# A nanobody on the loops of a CdiI immunity protein

The surface this nanobody covers is made mostly of loops, with smaller contributions from helices and a strand. It mixes aromatic rings, charged side chains and exposed backbone, and it belongs to a CdiI immunity protein domain-containing protein.

Target sequence: MREIRFFPDWGRKEPLWESDAYDYAVRGSDLSISPQLQADLRSYMRFWHEHFHEEDEWDSVLSKNHFSDEGSRLIRELSEQLKGCAVIVDERDEYARE

Starting nanobody: QVQLQESGGGLVQPGGSLRLSCAASGFTFRKSVMSWVRQAPGEGREWVSSITGRSIRTYYADSVKGRFTIARDNVKNTLYLLMDSLKSDDTAVYYCAKNEEGSSQVEEFEYWGQGTQVTVSS

Predicted complex (target, then binder):
Amino acid sequence: MREIRFFPDWGRKEPLWESDAYDYAVRGSDLSISPQLQADLRSYMRFWHEHFHEEDEWDSVLSKNHFSDEGSRLIRELSEQLKGCAVIVDERDEYARE
Amino acid sequence: QVQLQESGGGLVQPGGSLRLSCAASGFTFRKSVMSWVRQAPGEGREWVSSITGRSIRTYYADSVKGRFTIARDNVKNTLYLLMDSLKSDDTAVYYCAKNEEGSSQVEEFEYWGQGTQVTVSS
Repeated sequence: MREIRFFPDWGRKEPLWESDAYDYAVRGSDLSISPQLQADLRSYMRFWHEHFHEEDEWDSVLSKNHFSDEGSRLIRELSEQLKGCAVIVDERDEYARE
Repeated sequence: QVQLQESGGGLVQPGGSLRLSCAASGFTFRKSVMSWVRQAPGEGREWVSSITGRSIRTYYADSVKGRFTIARDNVKNTLYLLMDSLKSDDTAVYYCAKNEEGSSQVEEFEYWGQGTQVTVSS
């Protein structure tokens, strides 16, 4: 069963990664997930690029909390829609602290 | 406009080492996934390695794992490839490259440097 890792980083349009795959940059359109979930994953990363800054981190507590809540929602949706096909590994805490 | 300029290639014996550099300008370097791609004579282009913008993650093709190290300096806007234990199969032109998806799929790379030649010969 595939392990798909969930975390944001610069230069990606979706927060999905696979360490041992031919292409480590997983696209939502290549997964058996709804078009709405595909769009939400891209919106999640747009929000990151807009509100998370290298030196100051989050531009507001509201942005930080929204991103955290949305990330948790997306992980639940991915896990549900990919049940039996992939496991979602939440790595946000390991990378969001930096 | 995006500009990428590789340097540091050369002739080396098997088992030797080289460090490649790529000077980048015309885009926000620290916010890009950066990659090395190589092309051996008469072959297609082969993705070699990628590094994320925060340098948290590095990714390597199986053919170079354990021998090559990708690194970046976001202050100097410079990408590096440290190549150890070089083999004749590593002979190629090495390109610094990027794409908007941050992927390893060679057909998706939109921006390329001019390349630097690495030759490993006995």

All structures and binding effects described here are computed predictions, and none is an experimental measurement. Numbering runs sequentially along each chain, without an antibody scheme. Each variant is built on the running best, initially the starting nanobody, and compared with it.

## Contacts across the three CDR loops

What happens when CDR2 takes G53→L + R57→N? The variant ranks worse and is set aside. In the starting binder, G53 just grazes target D9 and W10, while R57 rests against target F7 and Y95, forming a hydrogen bond to Y95 and a salt bridge to E91. Leucine may crowd the loop, and asparagine lacks arginine's reach and charge, but the variant has no reliable pose in which to check either idea.

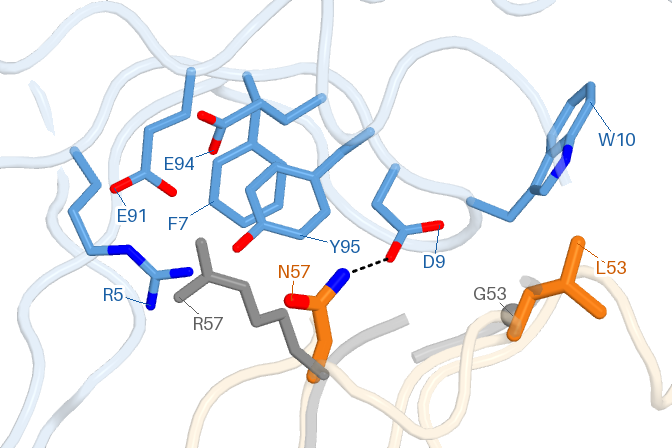
Binder G53→L + R57→N near target F7, D9, W10, E91 and Y95, with old side chains in gray, new ones in orange and target residues in blue. Dashes in these pictures mark polar contacts in a single prediction; a bond that most other predictions lack is treated as absent in the text.

How does K31→E + S50→L fare? The modelled interaction gets much weaker. Binder K31, in CDR1, lies against target W10 and shares a backbone hydrogen bond with G11. Binder S50, in CDR2, touches and hydrogen-bonds to target Y24. The new complex cannot be placed with confidence; reversing the charge and trading a small hydroxyl group for hydrocarbon are both plausible causes.

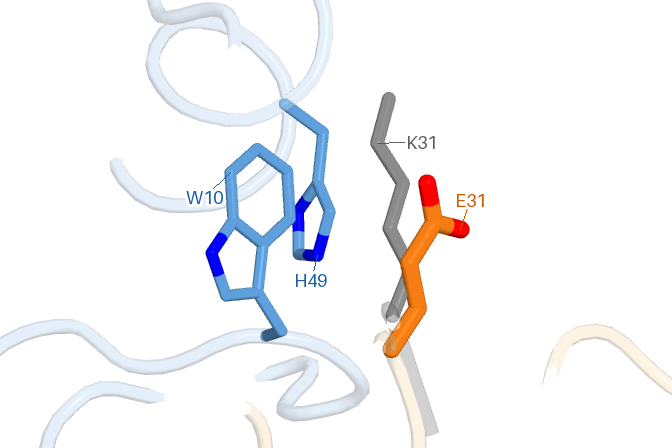
Binder K31→E with target W10 and H49.

Suppose CDR2 gives up an arginine and CDR3 gains one, through R57→L + E100→R? This is predicted to be strongly deleterious, and the binding geometry becomes uncertain. Leucine cannot keep binder R57's salt bridge to target E91. Binder E100 only brushes target G11 and K13, though an arginine there could bring positive charge uncomfortably near that lysine.

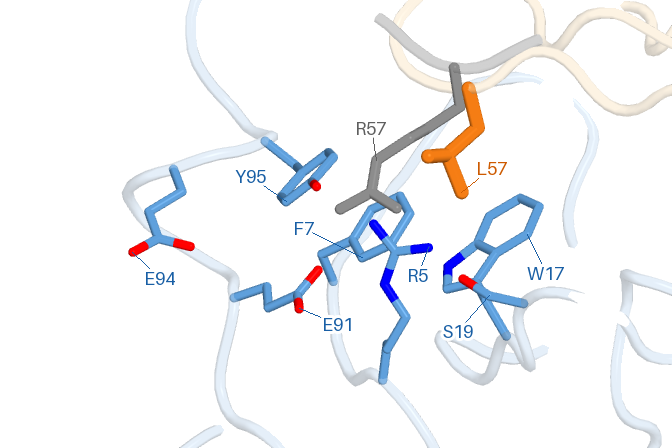
Binder R57→L among target F7, W17, E91, E94 and Y95.

Where would you rank S50→F + E101→D? It ranks far worse, with no dependable pose. Phenylalanine removes the hydroxyl that binder S50 offers target Y24. In CDR3, binder E101 makes a backbone hydrogen bond to target R12 and a salt bridge to R42, while sitting near the like charge of E14. Aspartate keeps that charge on a shorter arm. This pair alone cannot tell us which replacement matters.

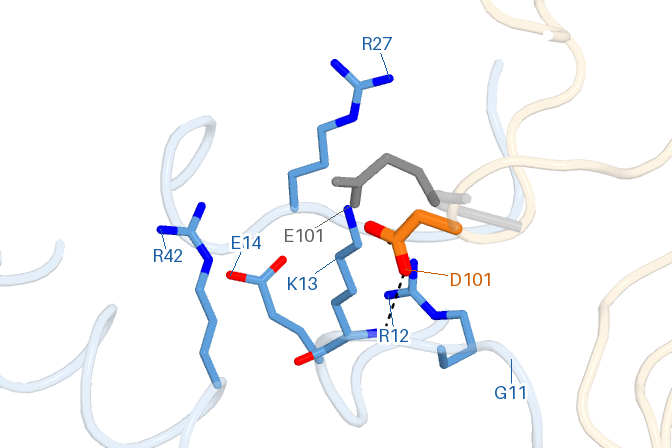
Binder E101→D beside target R12, K13, E14, R27 and R42.

What about R30→K + S104→P, in CDR1 and CDR3? A much weaker modelled interaction results. Binder R30 forms a salt bridge with target E54, which lysine could in principle preserve. Binder S104 hydrogen-bonds to target D23 and the Y22 backbone, and touches Y24. Proline has neither a hydroxyl nor a backbone NH, making it the likelier culprit, although no trustworthy structure confirms this.

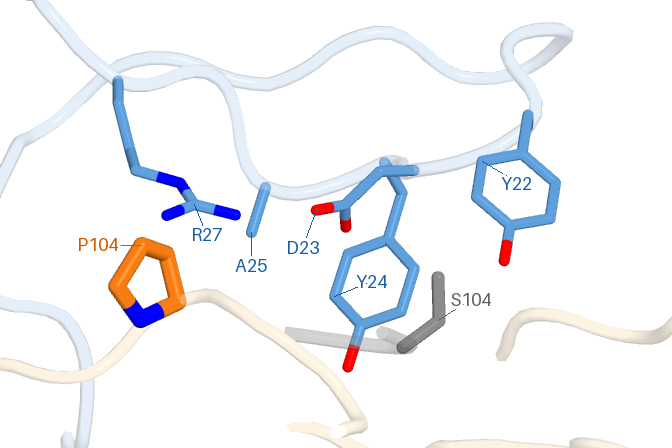
Binder S104→P laid onto the earlier design's pose, near target Y22, D23 and Y24.

## CDR3 and the target loops around R12 and Y24

What does G102→M do on its own? It is predicted to be highly deleterious. Binder G102 hydrogen-bonds to target Y24 through its backbone, and methionine has those same backbone groups, yet the variant finds no convincing pose. This part of CDR3 probably needs glycine's small size or conformational freedom.

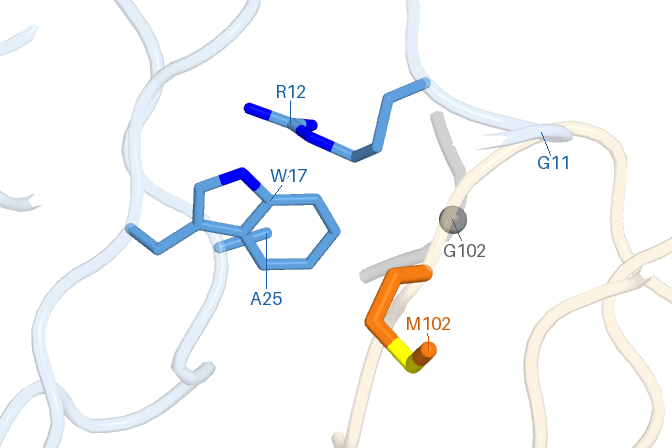
Binder G102→M with target G11, R12, W17 and A25.

And if two CDR3 acids become neutral, with E101→T + E108→Q? The variant ranks far worse. Binder E101 and E108 pair with target R42 and R27 respectively, and neither new residue can form a salt bridge. The resulting contacts are uncertain, but the outcome suggests that CDR3 needs some negative charge facing these arginines.

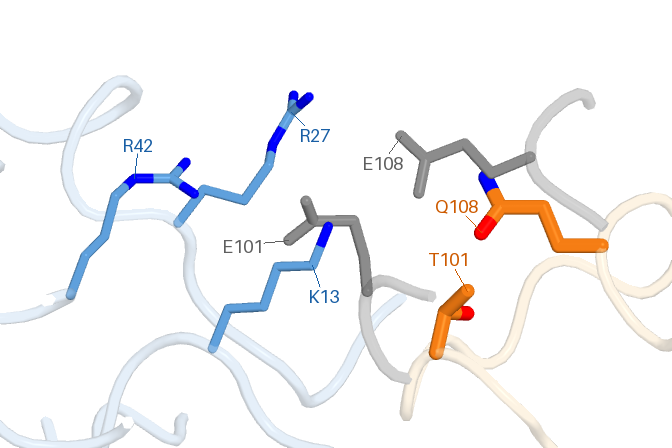
Binder E101→T + E108→Q near target K13, R27 and R42.

How does S50→F behave alone? The modelled interaction gets far weaker, and the pose is unresolved. This replacement is therefore enough to account for the earlier result with E101→D. Both leucine and phenylalanine probably demand too much room where the binder's serine meets target Y24, and neither can supply its hydrogen bond.

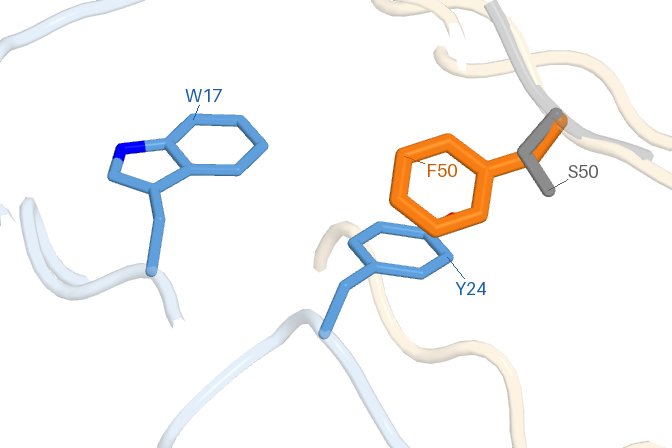
Binder S50→F superimposed on the earlier design's pose, with target W17 and Y24.

What would you expect from S104→T + Q105→T in CDR3? The pair is predicted to be strongly deleterious, so the starting nanobody remains the running best. Binder S104 and Q105 both hydrogen-bond to target D23. Threonine retains serine's hydroxyl but is shorter than glutamine, and adjacent branched residues may reshape the loop. Without a reliable pose, these remain inferences.

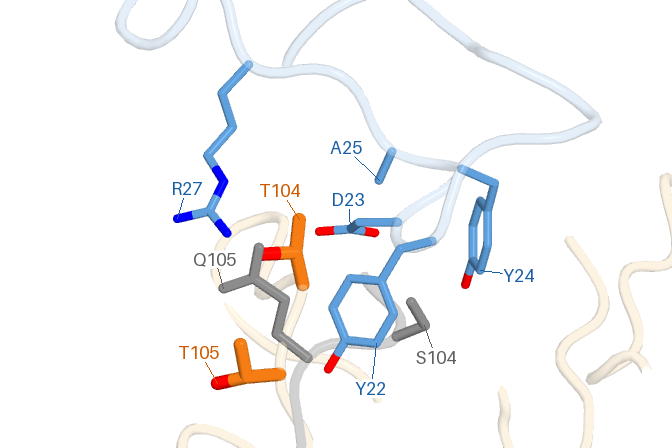
Binder S104→T + Q105→T laid onto the earlier design's pose, beside target Y22, D23 and Y24.

What follows from V33→I + E101→D, in CDR1 and CDR3? The modelled interaction gets much stronger, and this variant becomes the running best. Where binder V33 touches target G11, the larger I33 also reaches R12 and W17. Binder D101 nestles against target R12 and K13, forming a salt bridge with the first and a hydrogen bond to the backbone of the second.

The rest of CDR3 adjusts: binder S103 gains hydrogen bonds to target D23 and Y24, while binder G102 loses its bond to Y24 and binder E108 its bridge to target R27. Fuller packing and a better-placed acid may both contribute.

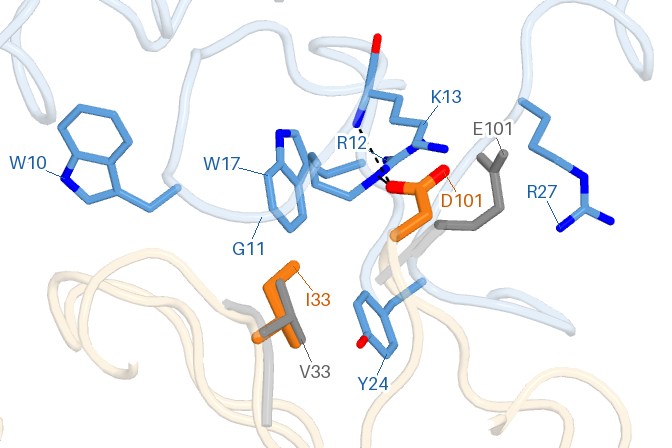
Binder V33→I + E101→D with target G11, R12, K13, W17 and R27.

On this background, how does S104→F + Q105→R rank? Far worse, and it is dropped. In the running best, binder S104 hydrogen-bonds to target Y22 and D23, and binder Q105 to Y22. The variant yields no credible arrangement, perhaps because two larger side chains cannot fit this close polar network.

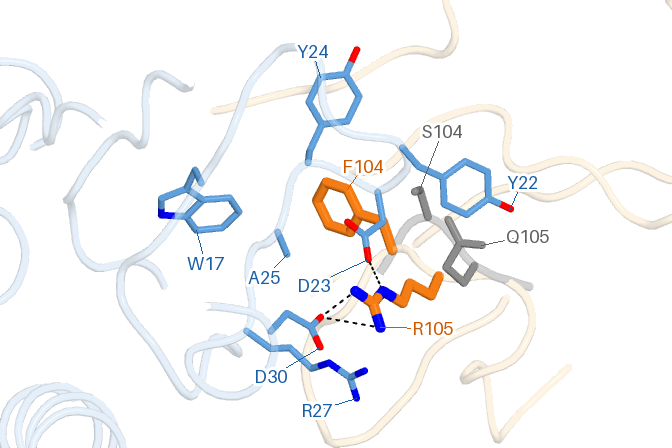
Binder S104→F + Q105→R near target Y22, D23, Y24 and R27.

## CDR1 and CDR2 beside target W10 and Y95

What is the effect of K31→I + I56→G? The prediction is strongly deleterious, and neither replacement is kept. Binder I31 still lies against target W10, but the backbone hydrogen bond to G11 disappears. Binder G56 gives up isoleucine's contact with target Y95, and binder I33 loses touch with target W17. Glycine may loosen CDR2, or the branched isoleucine may shift CDR1.

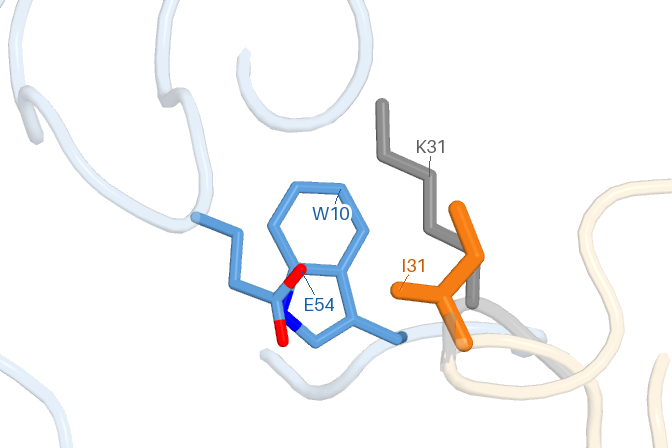
Binder K31→I beside target W10 and E54.

What if that CDR2 position takes I56→F instead? The variant ranks better and becomes the running best. Binder I56 touches target Y95, whereas F56 has no persistent target contact, so its own contacts do not explain the gain. Binder R54 acquires a salt bridge to target E57, which hints at an indirect effect on the loop.

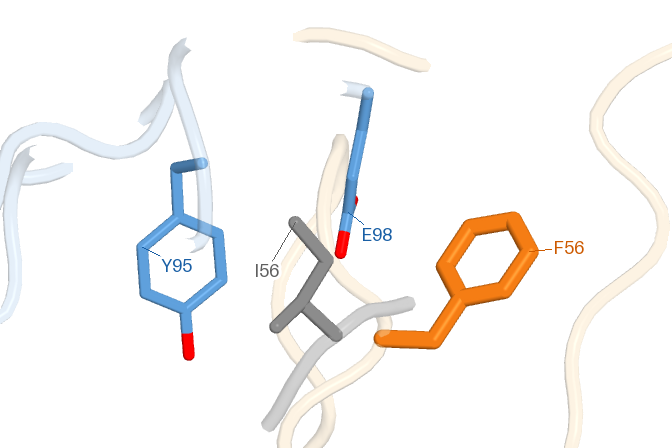
Binder I56→F with target Y95 and E98.

Next door, what does S55→I do? The modelled interaction gets weaker, so serine stays. Binder S55 hydrogen-bonds to target D9 through both backbone and side chain. Isoleucine keeps the backbone bond and the contact with target Y95, and adds packing against F7, but loses the hydroxyl. The extra hydrophobic contact apparently does not repay the cost of depriving a carboxylate of its partner.

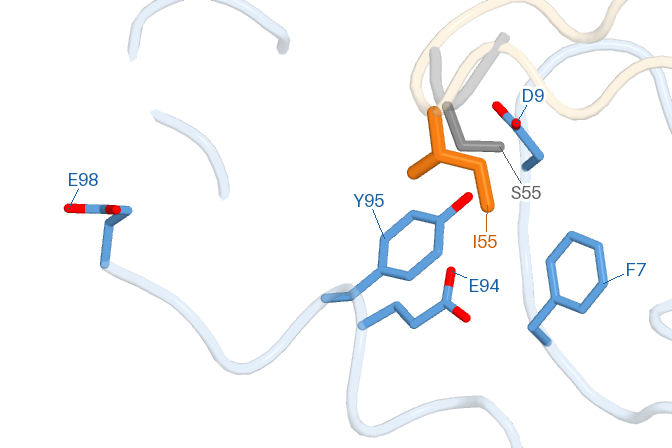
Binder S55→I among target F7, D9 and Y95.

## The aromatic surface of target W10, W17, Y22 and Y24

How do two added methyl groups, G53→A + S104→T, affect the design? They are predicted to be beneficial, and both enter the running best. Binder A53 settles against target W10, which glycine only grazes. Binder T104 maintains hydrogen bonds to target Y22 and D23 and now packs against Y22 as well as Y24. The backbone bond to target G11 passes from binder K31 to D101, and binder G102 regains its bond to target Y24.

Neither replacement can claim the gain alone. Still, threonine evidently fits at 104 here, so the earlier threonine pair may have suffered from Q105→T or from its different background.

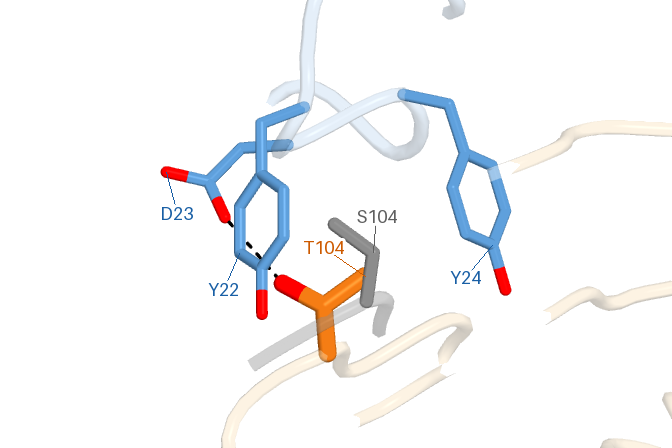
Binder S104→T beside target Y22, D23 and Y24.

Where does R57→L + Y59→I, both in CDR2, leave us? With a far weaker modelled interaction and an unchanged running best. Binder L57 still touches target F7 but forfeits arginine's salt bridges to E91 and E94. Binder Y59 spans target W17, S19 and Y24, whereas isoleucine reaches only Y24. Binder W47 and S50 also lose their contacts with that tyrosine. These shorter aliphatic side chains seem unable to stand in for a charge and a broad ring.

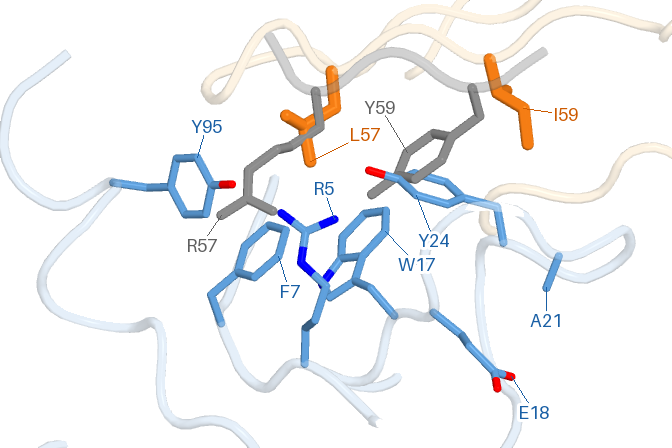
Binder R57→L + Y59→I with target F7, W17, Y24 and Y95.

What does I33→V, returning CDR1 to valine, do by itself? It ranks far worse, and isoleucine is retained. Binder I33 presses against target R12 and W17, while valine merely brushes W10. Binder D101 also loses a salt bridge to target R27. This variant isolates position 33: on this background a single methylene group matters greatly, probably by filling space and steadying nearby CDR3.

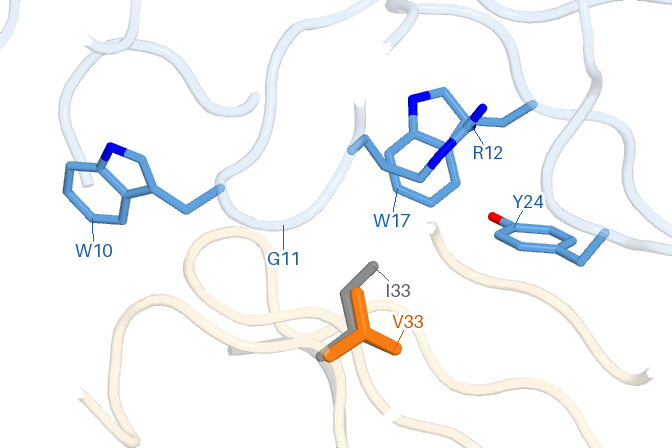
Binder I33→V near target W10, G11, R12 and W17.

## The interface as a whole

The best design overall carries V33→I + G53→A + I56→F + E101→D + S104→T. It ranks far better than the start, and its interface is predicted with confidence.

Its sequence: QVQLQESGGGLVQPGGSLRLSCAASGFTFRKSIMSWVRQAPGEGREWVSSITARSFRTYYADSVKGRFTIARDNVKNTLYLLMDSLKSDDTAVYYCAKNEDGSTQVEEFEYWGQGTQVTVSS

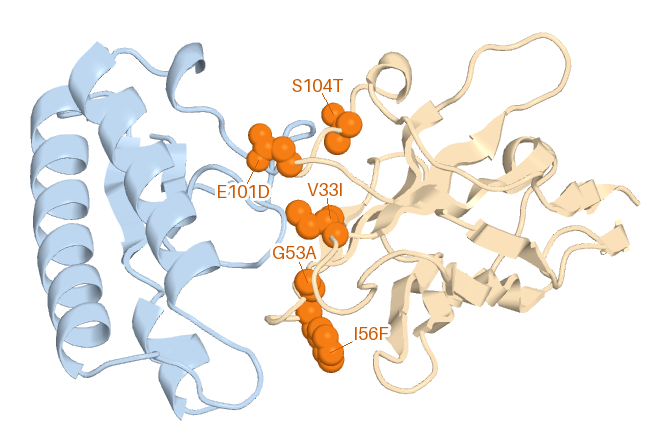
The whole final complex, with the target in pale blue, the binder in pale orange and side chains that differ from the start as orange spheres.

So what does this target want from a binder? The predictions favor closely fitted packing on its aromatic residues: binder I33 against target R12 and W17, binder Y59 across target W17 and Y24, and framework W47 against target Y22 and Y24. A small alanine at binder position 53 suits target W10, while phenylalanine at 56 is favored for reasons that remain unclear.

They also favor small hydroxyl-bearing side chains at binder positions 50, 55 and 104, facing target Y24, D9 and D23 respectively, and glycine at binder position 102. Complementary charges complete the modelled interface, with binder D101 meeting target R12 and R27, binder R57 meeting target E91 and E94, and binder R30 and K31 meeting target E54.

The clearest things to avoid in the binder are bulk at 50 or 102, a shorter side chain at 33, and loss of the hydroxyl at 55. With less certainty, because those replacements come in pairs, the predictions also disfavor neutralizing R57 or the CDR3 acids, and placing proline or large side chains at 104 and 105.